A binder that covers charged groups must replace the water it strips from them, while also fitting any hydrophobic surface nearby. The site considered here, on a nucleotidyltransferase domain-containing protein from Bacillota, poses both problems: its carboxylates lie among aromatic rings, aliphatic side chains and exposed backbone.

The target sequence is: MKFGISGDTLSIIISTLREFAEIKKASVFGSRALGNYKNGSDIDLVVFGPEVTTEIINLLSIKLNEELSLPYYFDVIHYETLDSKELKEHVDTFAKGFYP

The starting binder is an antibody Fv: VH: EVQLVQSGAEVKKPGESLKISCKGSGYSYTYNRFGWVRQMPGKGLEWMGYIRLLDPQTRYSEKFKVQVTISADKSISTAYLQWSSLKASDTAMYYCARMDKDYFQGKRDYVWGQGTLVTVSS VL: DIVMTQTPLSLSVTPGQPASISCRSSQSFLGEDADGYIHWYLQKPGQSPQLLIYEVSNRASGVPDRFSGSGSGTDFTLKISRVEAEDVGVYYCMQEIRKRWTFGQGTKVEIK

Predicted starting complex, target first:
Amino acid sequence: MKFGISGDTLSIIISTLREFAEIKKASVFGSRALGNYKNGSDIDLVVFGPEVTTEIINLLSIKLNEELSLPYYFDVIHYETLDSKELKEHVDTFAKGFYP
Amino acid sequence: EVQLVQSGAEVKKPGESLKISCKGSGYSYTYNRFGWVRQMPGKGLEWMGYIRLLDPQTRYSEKFKVQVTISADKSISTAYLQWSSLKASDTAMYYCARMDKDYFQGKRDYVWGQGTLVTVSS
Amino acid sequence: DIVMTQTPLSLSVTPGQPASISCRSSQSFLGEDADGYIHWYLQKPGQSPQLLIYEVSNRASGVPDRFSGSGSGTDFTLKISRVEAEDVGVYYCMQEIRKRWTFGQGTKVEIK
Repeated sequence: MKFGISGDTLSIIISTLREFAEIKKASVFGSRALGNYKNGSDIDLVVFGPEVTTEIINLLSIKLNEELSLPYYFDVIHYETLDSKELKEHVDTFAKGFYP
Repeated sequence: EVQLVQSGAEVKKPGESLKISCKGSGYSYTYNRFGWVRQMPGKGLEWMGYIRLLDPQTRYSEKFKVQVTISADKSISTAYLQWSSLKASDTAMYYCARMDKDYFQGKRDYVWGQGTLVTVSS
Repeated sequence: DIVMTQTPLSLSVTPGQPASISCRSSQSFLGEDADGYIHWYLQKPGQSPQLLIYEVSNRASGVPDRFSGSGSGTDFTLKISRVEAEDVGVYYCMQEIRKRWTFGQGTKVEIK
């Protein structure tokens, strides 16, 4: 169990990220990075890559939330276009890399 | 601190277009996710969809997906609900609501706007 | 489709007496961890809905302790230990699943 996520589920997430060449790195943030999550807590993902587009974020979100039948809600954001100072500081301080 | 201020009441005829607004203010360091909720006269609450201003990203209730357009102007923290051709059955109170959580304080405090009454009649 | 069923739909209560409202979800989500995603709202006459209880049992800021929430799985309850005149309005349970909201039909509470 890493971030309160089973190894099988984490492997599926990694395989899905690998389908998008534009995504260079990914990290977990929010409660699962802080360790204060509940079983049903969102999986908050930040992806990194200068060529990641809004379309790629939307496609990734659809795969994770609708196509793969995983028992989690995934909130996916893109680091390079992030303009919330407070959210960026949280990611910089607490996010935990897991991909590649 | 967080406030949602909606545009004023509207009286329209069937077939006209309409765009109503919800302006957010106050501190927000998450996704700025704003939802729309319809309440027909004497009826309950119906979730219509949301927009996450960060991207933006929209999601619709299946019932409303083809009936309305949800959009935003991130530069002024404003979400919109729009009809291209109003029907009498669109007569309702429309609320916007914040759908985010505060990651740092751990509290959910879903703030609601004051509502926009839309009346569609001949 | 998720359906949230409230009972009763209408409740007439003598001031000072308790009231209880039930909310049942047609499905359990996230393996019975609905505790994080069930909320209760009060819509007083002529007002916007206001949050009373979040995540099953946590009172929102400024909500008196005569309001309490409980439940698990598919069955949830809002209790008012002593109903006051200011408690009149329509009470809604709401399930938030994957950032989609589903409201119950509402329970109208009146003073008698």

All structures here are modeled, so every effect on binding is a prediction rather than a measurement. The prefixes H: and L: mark the binder's heavy and light chains, each numbered sequentially, and residues without a prefix belong to the target. Each mutant is made from, and compared with, the working design, meaning the best so far.

The first mutant is H:Y103I/H:F104Y/L:F29L. In CDR-H3, H:Tyr103 rests against Gly30 and H:Phe104 against His90, while L:Phe29 in CDR-L1 has no stable contact. The mutant is predicted to bind much more tightly and becomes the working design. H:Ile103 touches Phe29, Gly30 and His90, and H:Tyr104 lies against His90 and Phe94, its backbone hydrogen-bonding to Asn36. Fuller coverage of this aromatic patch probably helps, although the three mutations are not separated.

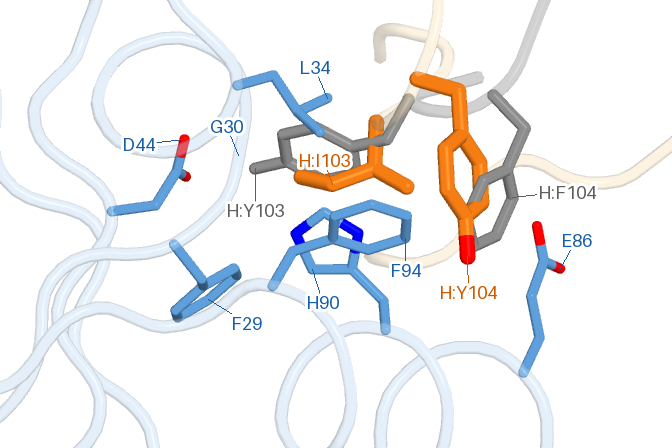
H:Y103I and H:F104Y, with old side chains in gray and new ones in orange, among target residues in blue, including Phe29, Gly30, His90 and Phe94. Each close-up shows one of several predicted models, with close polar atoms joined by dashes; the text follows the consensus of the predictions, so the two can differ.

H:Q57I/H:R59Y/L:K99W changes two CDR-H2 residues that graze the helix around Ser61, along with a CDR-L3 lysine that pairs with Asp42 and leans on Tyr73. These mutations leave predicted binding about the same and are not kept. L:Trp99 hydrogen-bonds to Asp42 and still meets Tyr73, so it may stand in for the lysine. H:Ile57 makes only glancing contact, and H:Tyr59 none that lasts.

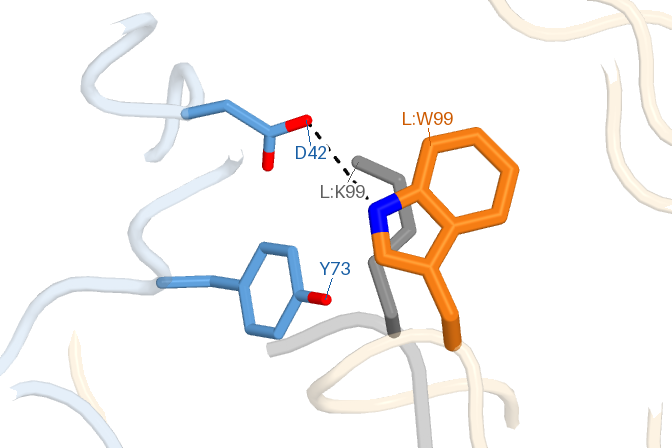
L:K99W beside target Asp42 and Tyr73.

H:Q105T shortens a CDR-H3 residue that only brushes Asn36. The variant's modeled binding outperforms that of the working design, and the mutation is carried forward. Threonine touches Asn36 just as lightly, so the contacts do not explain the gain.

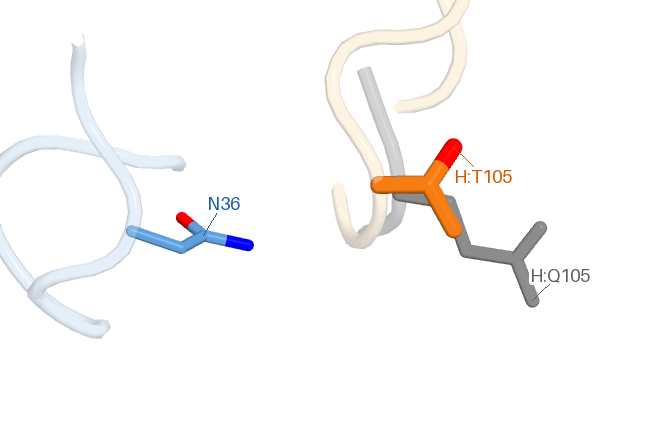
H:Q105T beside target Asn36.

H:R52K/H:R59S/L:R98I replaces three arginines. In CDR-H2, H:Arg52 engages Asp75 and the Val76 backbone, and H:Arg59 at this stage pairs with Glu66 and touches Tyr73. L:Arg98 in CDR-L3 hydrogen-bonds to the backbone of Asn65 and Leu70 and also meets Tyr73. Predicted affinity falls sharply, and the mutant is dropped. H:Lys52 keeps only the salt bridge, H:Ser59 loses contact, and L:Ile98 has no side-chain donor. The lost polar bonds probably matter, but no single mutation can be blamed.

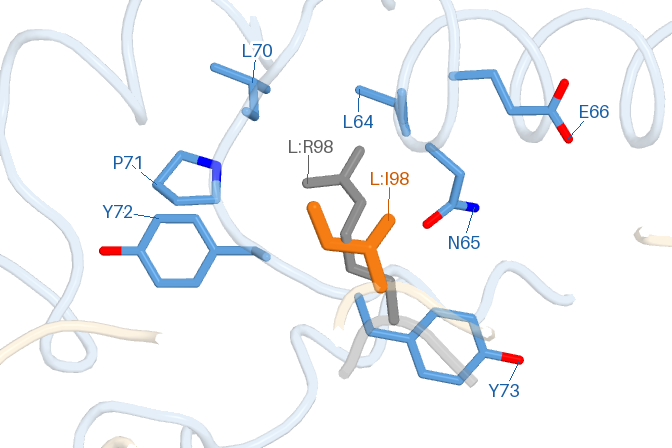
L:R98I near target Asn65, Leu70 and Tyr73.

In H:Y29S/L:R98K, the arginine that bonds to Asn65 and Leu70 changes together with H:Tyr29 of CDR-H1, which by now has no persistent contact. The mutant is predicted to bind about as tightly as the working design, which stays in place. L:Lys98 preserves both backbone bonds and lies along Tyr72 and Tyr73, while H:Ser29 grazes Glu86. Lysine thus appears able to do arginine's job here.

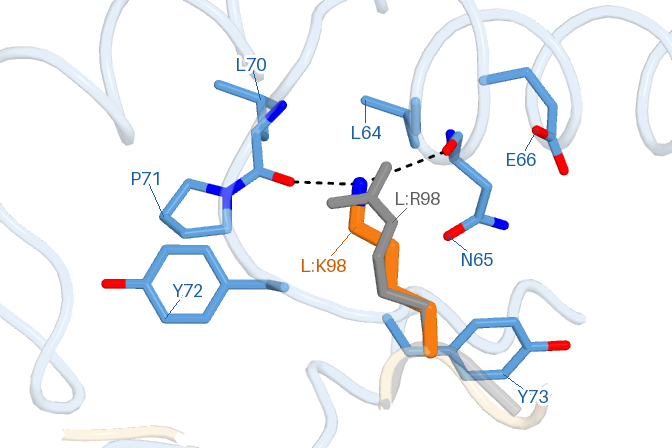
L:R98K near target Asn65, Leu70, Tyr72 and Tyr73.

H:T30P/L:R98K combines the same lysine with a mutation in CDR-H1, where H:Thr30 scarcely reaches Leu87. The pair renders the binder more potent in the model, and both mutations are adopted. H:Pro30 nestles against Glu86 and Leu87, and L:Lys98 behaves as before. Comparison with the previous mutant points toward proline, whose ring may add packing and stiffen the loop, though it is not tested alone.

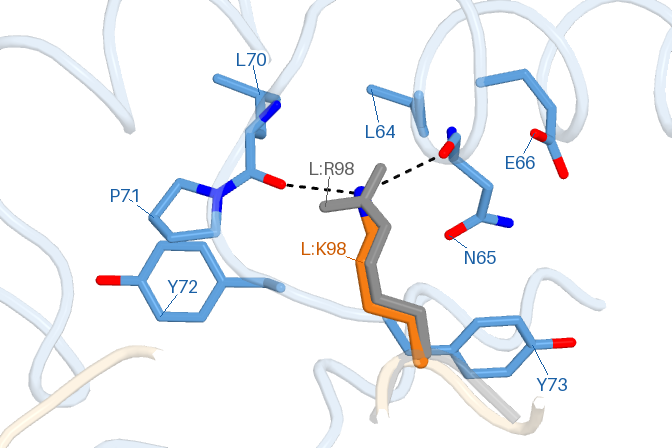
L:R98K with target Asn65, Glu66 and Leu70 through Tyr73.

H:Q57K alters a glutamine that now hydrogen-bonds to Ser61. In predicted binding the variant falls far short of the working design. H:Lys57 barely reaches Ser61, H:Arg52 loses its bond to Val76, and CDR-H1 loses contacts with Glu86. Since isoleucine is tolerated here in an earlier combination, the trouble may be a new positive charge in an already basic loop, beyond the missing hydrogen bond.

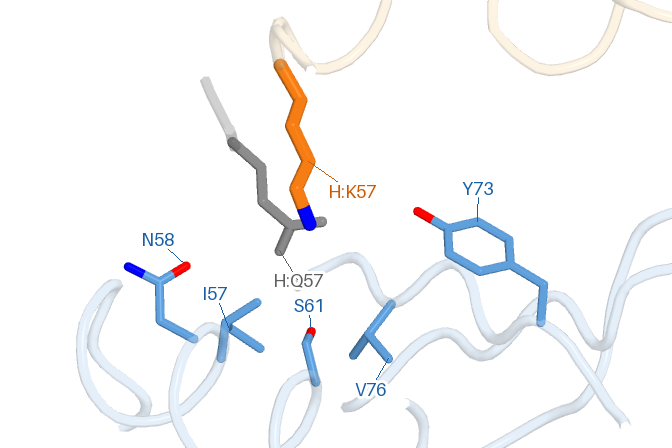
H:Q57K near target Asn58, Ser61 and Val76.

H:Y50W/H:R52Y/H:L54R remodels CDR-H2, where H:Tyr50 hydrogen-bonds to Tyr73, H:Arg52 holds Asp75 and Val76, and H:Leu54 sits against Leu82 and Leu87. Computed affinity drops steeply. H:Trp50 and H:Tyr52 offer only packing, against Tyr73 and Asp75 respectively. H:Arg54 pairs with Asp75 and touches Ile77 but leaves the two leucines. Supplying the charge from another position apparently cannot replace the original arrangement.

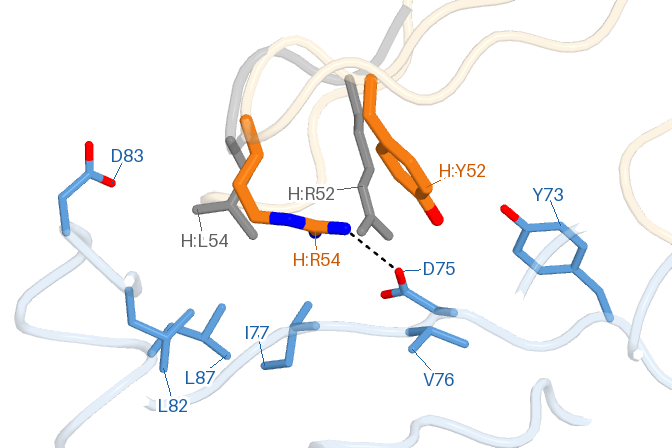
H:L54R and H:R52Y near target Asp75, Val76, Ile77, Leu82 and Leu87.

H:Y31L/L:A60E changes a CDR-H1 tyrosine that hydrogen-bonds to Asp44 and lies over Asp75, plus a CDR-L2 alanine with no stable contact. The modeled complex is less tight than that of the working design. H:Leu31 finds Phe29 and Leu87 but cannot bond to Asp44, and L:Glu60 finds no partner. Hydrophobic contact may be a poor exchange for the polar bond, though the added charge could also contribute.

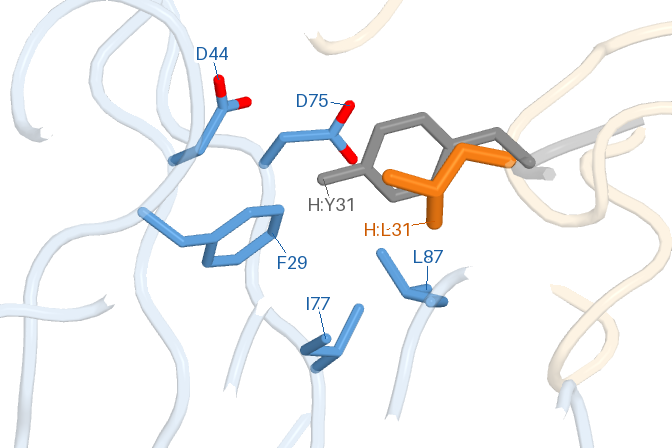
H:Y31L near target Phe29, Asp44, Asp75 and Leu87.

H:K101H/L:K98Y replaces the CDR-H3 lysine that bridges Asp42 and Asp44 and the CDR-L3 lysine that bonds to the Asn65 and Leu70 backbone. The mutations are predicted to render the binder far less potent. H:His101 hydrogen-bonds to both aspartates without forming salt bridges, and L:Tyr98 retains only packing against Tyr73. Largely neutral rings seem to be poor substitutes for flexible cations at one or both sites.

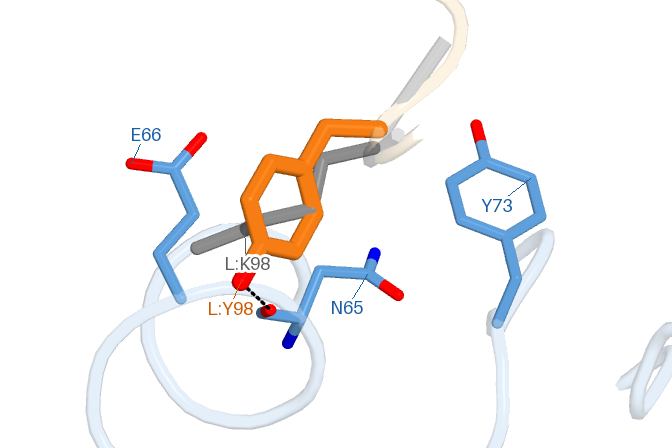
L:K98Y near target Asn65, Glu66 and Tyr73, with the old binder superimposed on the new pose.

H:R52M/L:E32T exchanges the arginine at Asp75 and Val76, and a CDR-L1 glutamate that skims Asn39. The variant's predicted binding greatly underperforms that of the working design. H:Met52 hardly touches Asp75, L:Thr32 grazes Pro71, and contacts with Glu86 and Leu87 are lost elsewhere. Methionine is long but has neither charge nor side-chain donors, which is the likelier cause.

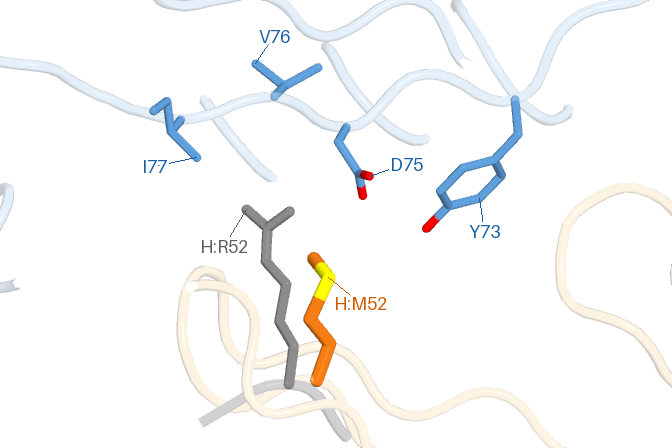
H:R52M near target Asp75, Val76 and Ile77.

H:I103L/L:Y37N/L:K98H spans three loops. H:Ile103 now rests on Leu87 and His90, L:Tyr37 of CDR-L1 bonds to the Gly40 and Ser41 backbone, and L:Lys98 to that of Asn65 and Leu70. Expected affinity goes down. H:Leu103 still packs, against Phe29 and His90, and L:His98 keeps Tyr72 and Tyr73, but neither it nor L:Asn37 bonds to the backbone. These shorter light-chain residues may simply lack the reach.

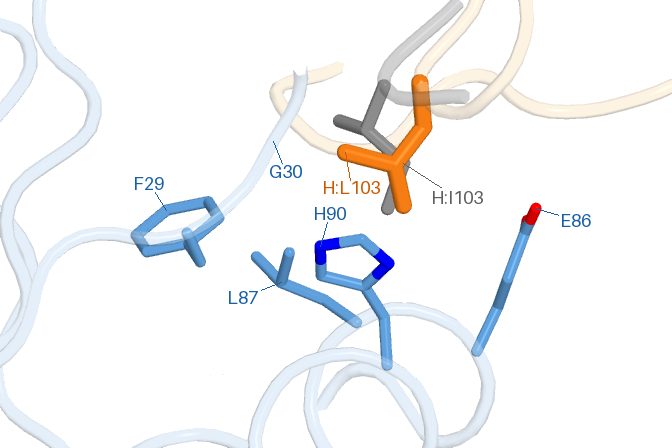
H:I103L near target Phe29, Leu87 and His90.

H:Y31N/H:R33K changes two CDR-H1 residues, the tyrosine bonded to Asp44 and an arginine paired with Asp75. The mutant is predicted to bind less tightly than the working design. H:Lys33 keeps the salt bridge and touches Tyr73, whereas H:Asn31 bonds to Asp75 instead of Asp44. As with leucine at this position, losing Asp44 is a plausible cost, though contacts with Glu86 and Leu87 also slip.

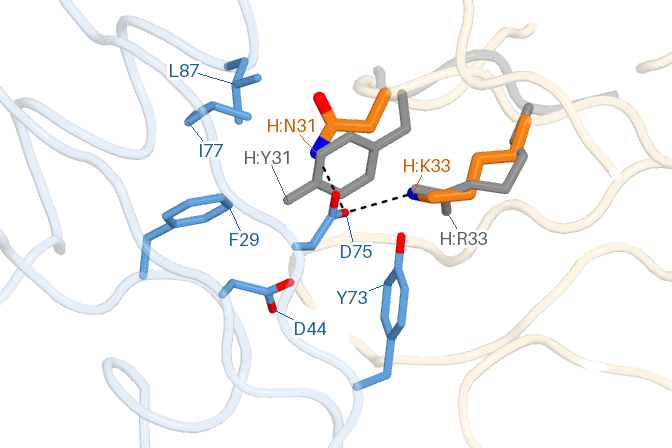
H:Y31N and H:R33K near target Asp44, Tyr73 and Asp75.

H:R52F/L:G31Y/L:E32G replaces the arginine holding Asp75 and Val76, a CDR-L1 glycine without lasting contact, and the glutamate near Asn39. The mutations make the modeled binder much less potent. L:Tyr31 gains backbone bonds to Leu70 and Tyr72 and packs against Pro71 and Tyr72, but H:Phe52 meets only Ile77, and CDR-H1 loses contacts with Glu86 and Leu87. The new light-chain contacts apparently cannot offset these losses.

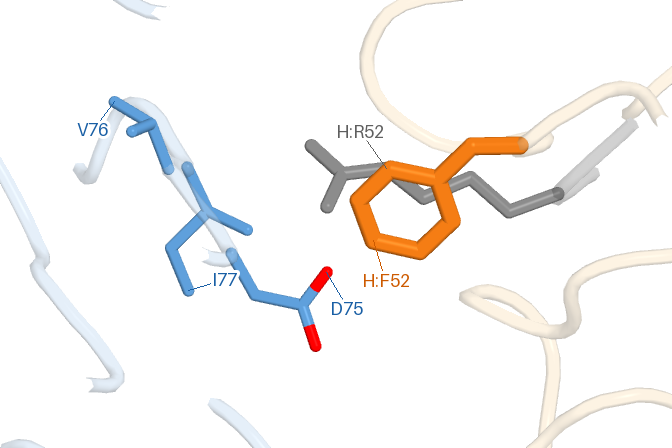
H:R52F beside target Asp75, Val76 and Ile77.

L:K99G removes the side chain that pairs with Asp42 and leans on Tyr73. Its computed binding trails the working design by a wide margin. Glycine barely contacts Tyr73, and the bonds from H:Tyr31 to Asp44 and L:Tyr37 to Ser41 disappear. Given the earlier tolerance of tryptophan, this position seems to need bulk and a donor for Asp42, though not necessarily a charge.

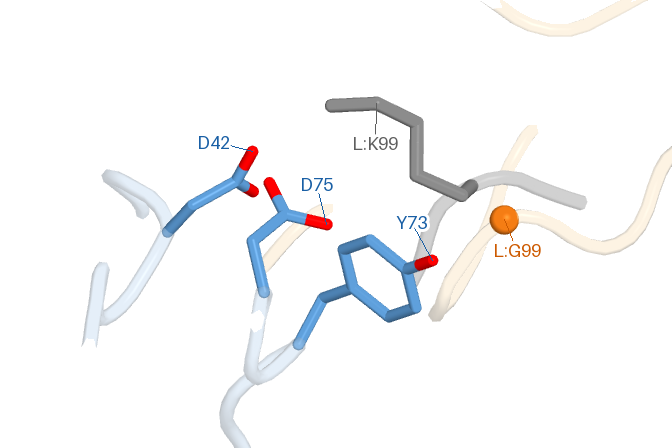
L:K99G near target Asp42, Tyr73 and Asp75.

L:L30D puts a carboxylate in place of a CDR-L1 leucine that rests on Pro71. Predicted affinity is essentially unchanged, and the leucine stays. Aspartate only brushes Pro71, suggesting that this packing contributes little.

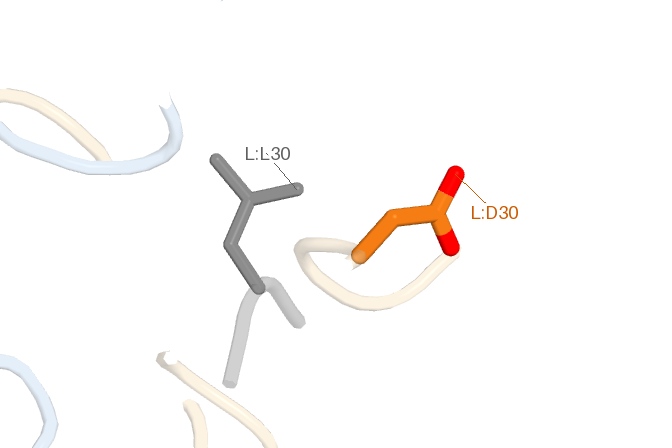
L:L30D, with the old binder superimposed on the new pose and no target residue close enough to draw.

H:L54Y/H:K101G/L:L30R changes the leucine against Leu82 and Leu87, the lysine bridging Asp42 and Asp44, and the leucine at Pro71. The complex is predicted to be far weaker, and the binder shifts on the target. H:Tyr54 reaches Asp83 and the Thr81 backbone, while H:Gly101 and L:Arg30 make no stable contact. Losing the lysine's salt bridges is a plausible cause, but three mutations and a changed pose prevent a firm assignment.

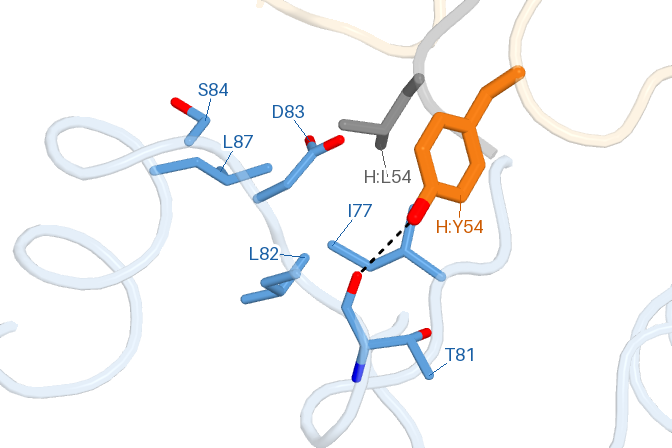
H:L54Y near target Thr81, Leu82, Asp83 and Leu87.

H:Y31K replaces the tyrosine that bonds to Asp44 and covers Asp75. It renders the binder neither more nor less potent in the prediction and is not kept. H:Lys31 forms salt bridges with both aspartates, but H:Lys101 loses Asp44 and H:Tyr27 its bond to Glu86, so gains and losses may cancel. Unlike leucine and asparagine, lysine preserves a polar link to Asp44.

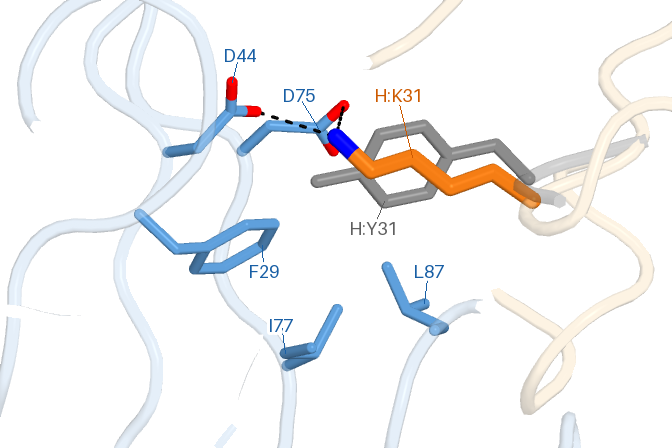
H:Y31K near target Phe29, Asp44 and Asp75.

The best design overall carries H:T30P/H:Y103I/H:F104Y/H:Q105T/L:F29L/L:R98K. It is predicted to bind far better than the starting Fv, with a confidently modeled interface.

Its sequence is: VH: EVQLVQSGAEVKKPGESLKISCKGSGYSYPYNRFGWVRQMPGKGLEWMGYIRLLDPQTRYSEKFKVQVTISADKSISTAYLQWSSLKASDTAMYYCARMDKDIYTGKRDYVWGQGTLVTVSS VL: DIVMTQTPLSLSVTPGQPASISCRSSQSLLGEDADGYIHWYLQKPGQSPQLLIYEVSNRASGVPDRFSGSGSGTDFTLKISRVEAEDVGVYYCMQEIKKRWTFGQGTKVEIK

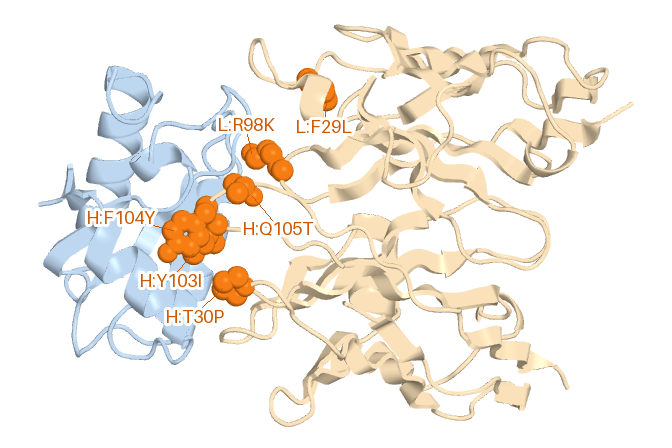
The final complex, with the target in pale blue, the binder in pale orange and side chains that differ from the start as orange spheres.

The predictions favor a binder that meets Asp42, Asp44 and Asp75 with cations and hydrogen-bond donors. H:Arg52 joins Asp75 to the Val76 backbone, and every mutant lacking it fares much worse, although each carries other mutations. The same holds for H:Lys101 at Asp42 and Asp44. H:Arg33 adds a second charge at Asp75. Position H:31 suits tyrosine or lysine, which reach Asp44, and L:99 suits a large donor that also covers Tyr73. Exposed target backbone is best met by long donors: lysine or arginine at L:98 and tyrosine at L:37.

Around this polar center, the models favor close packing, with H:Ile103 and H:Tyr104 along the helix bearing His90 and Phe94, H:Pro30 at Glu86 and Leu87, and H:Leu54 at Leu82 and Leu87. Threonine is preferred to glutamine at H:105 for reasons the contacts leave open, whereas the packing of L:Leu30 appears dispensable. The changes to avoid are lysine at H:57, glycine at L:99, and trading the central salt bridges and backbone hydrogen bonds for hydrophobic bulk or new contacts elsewhere.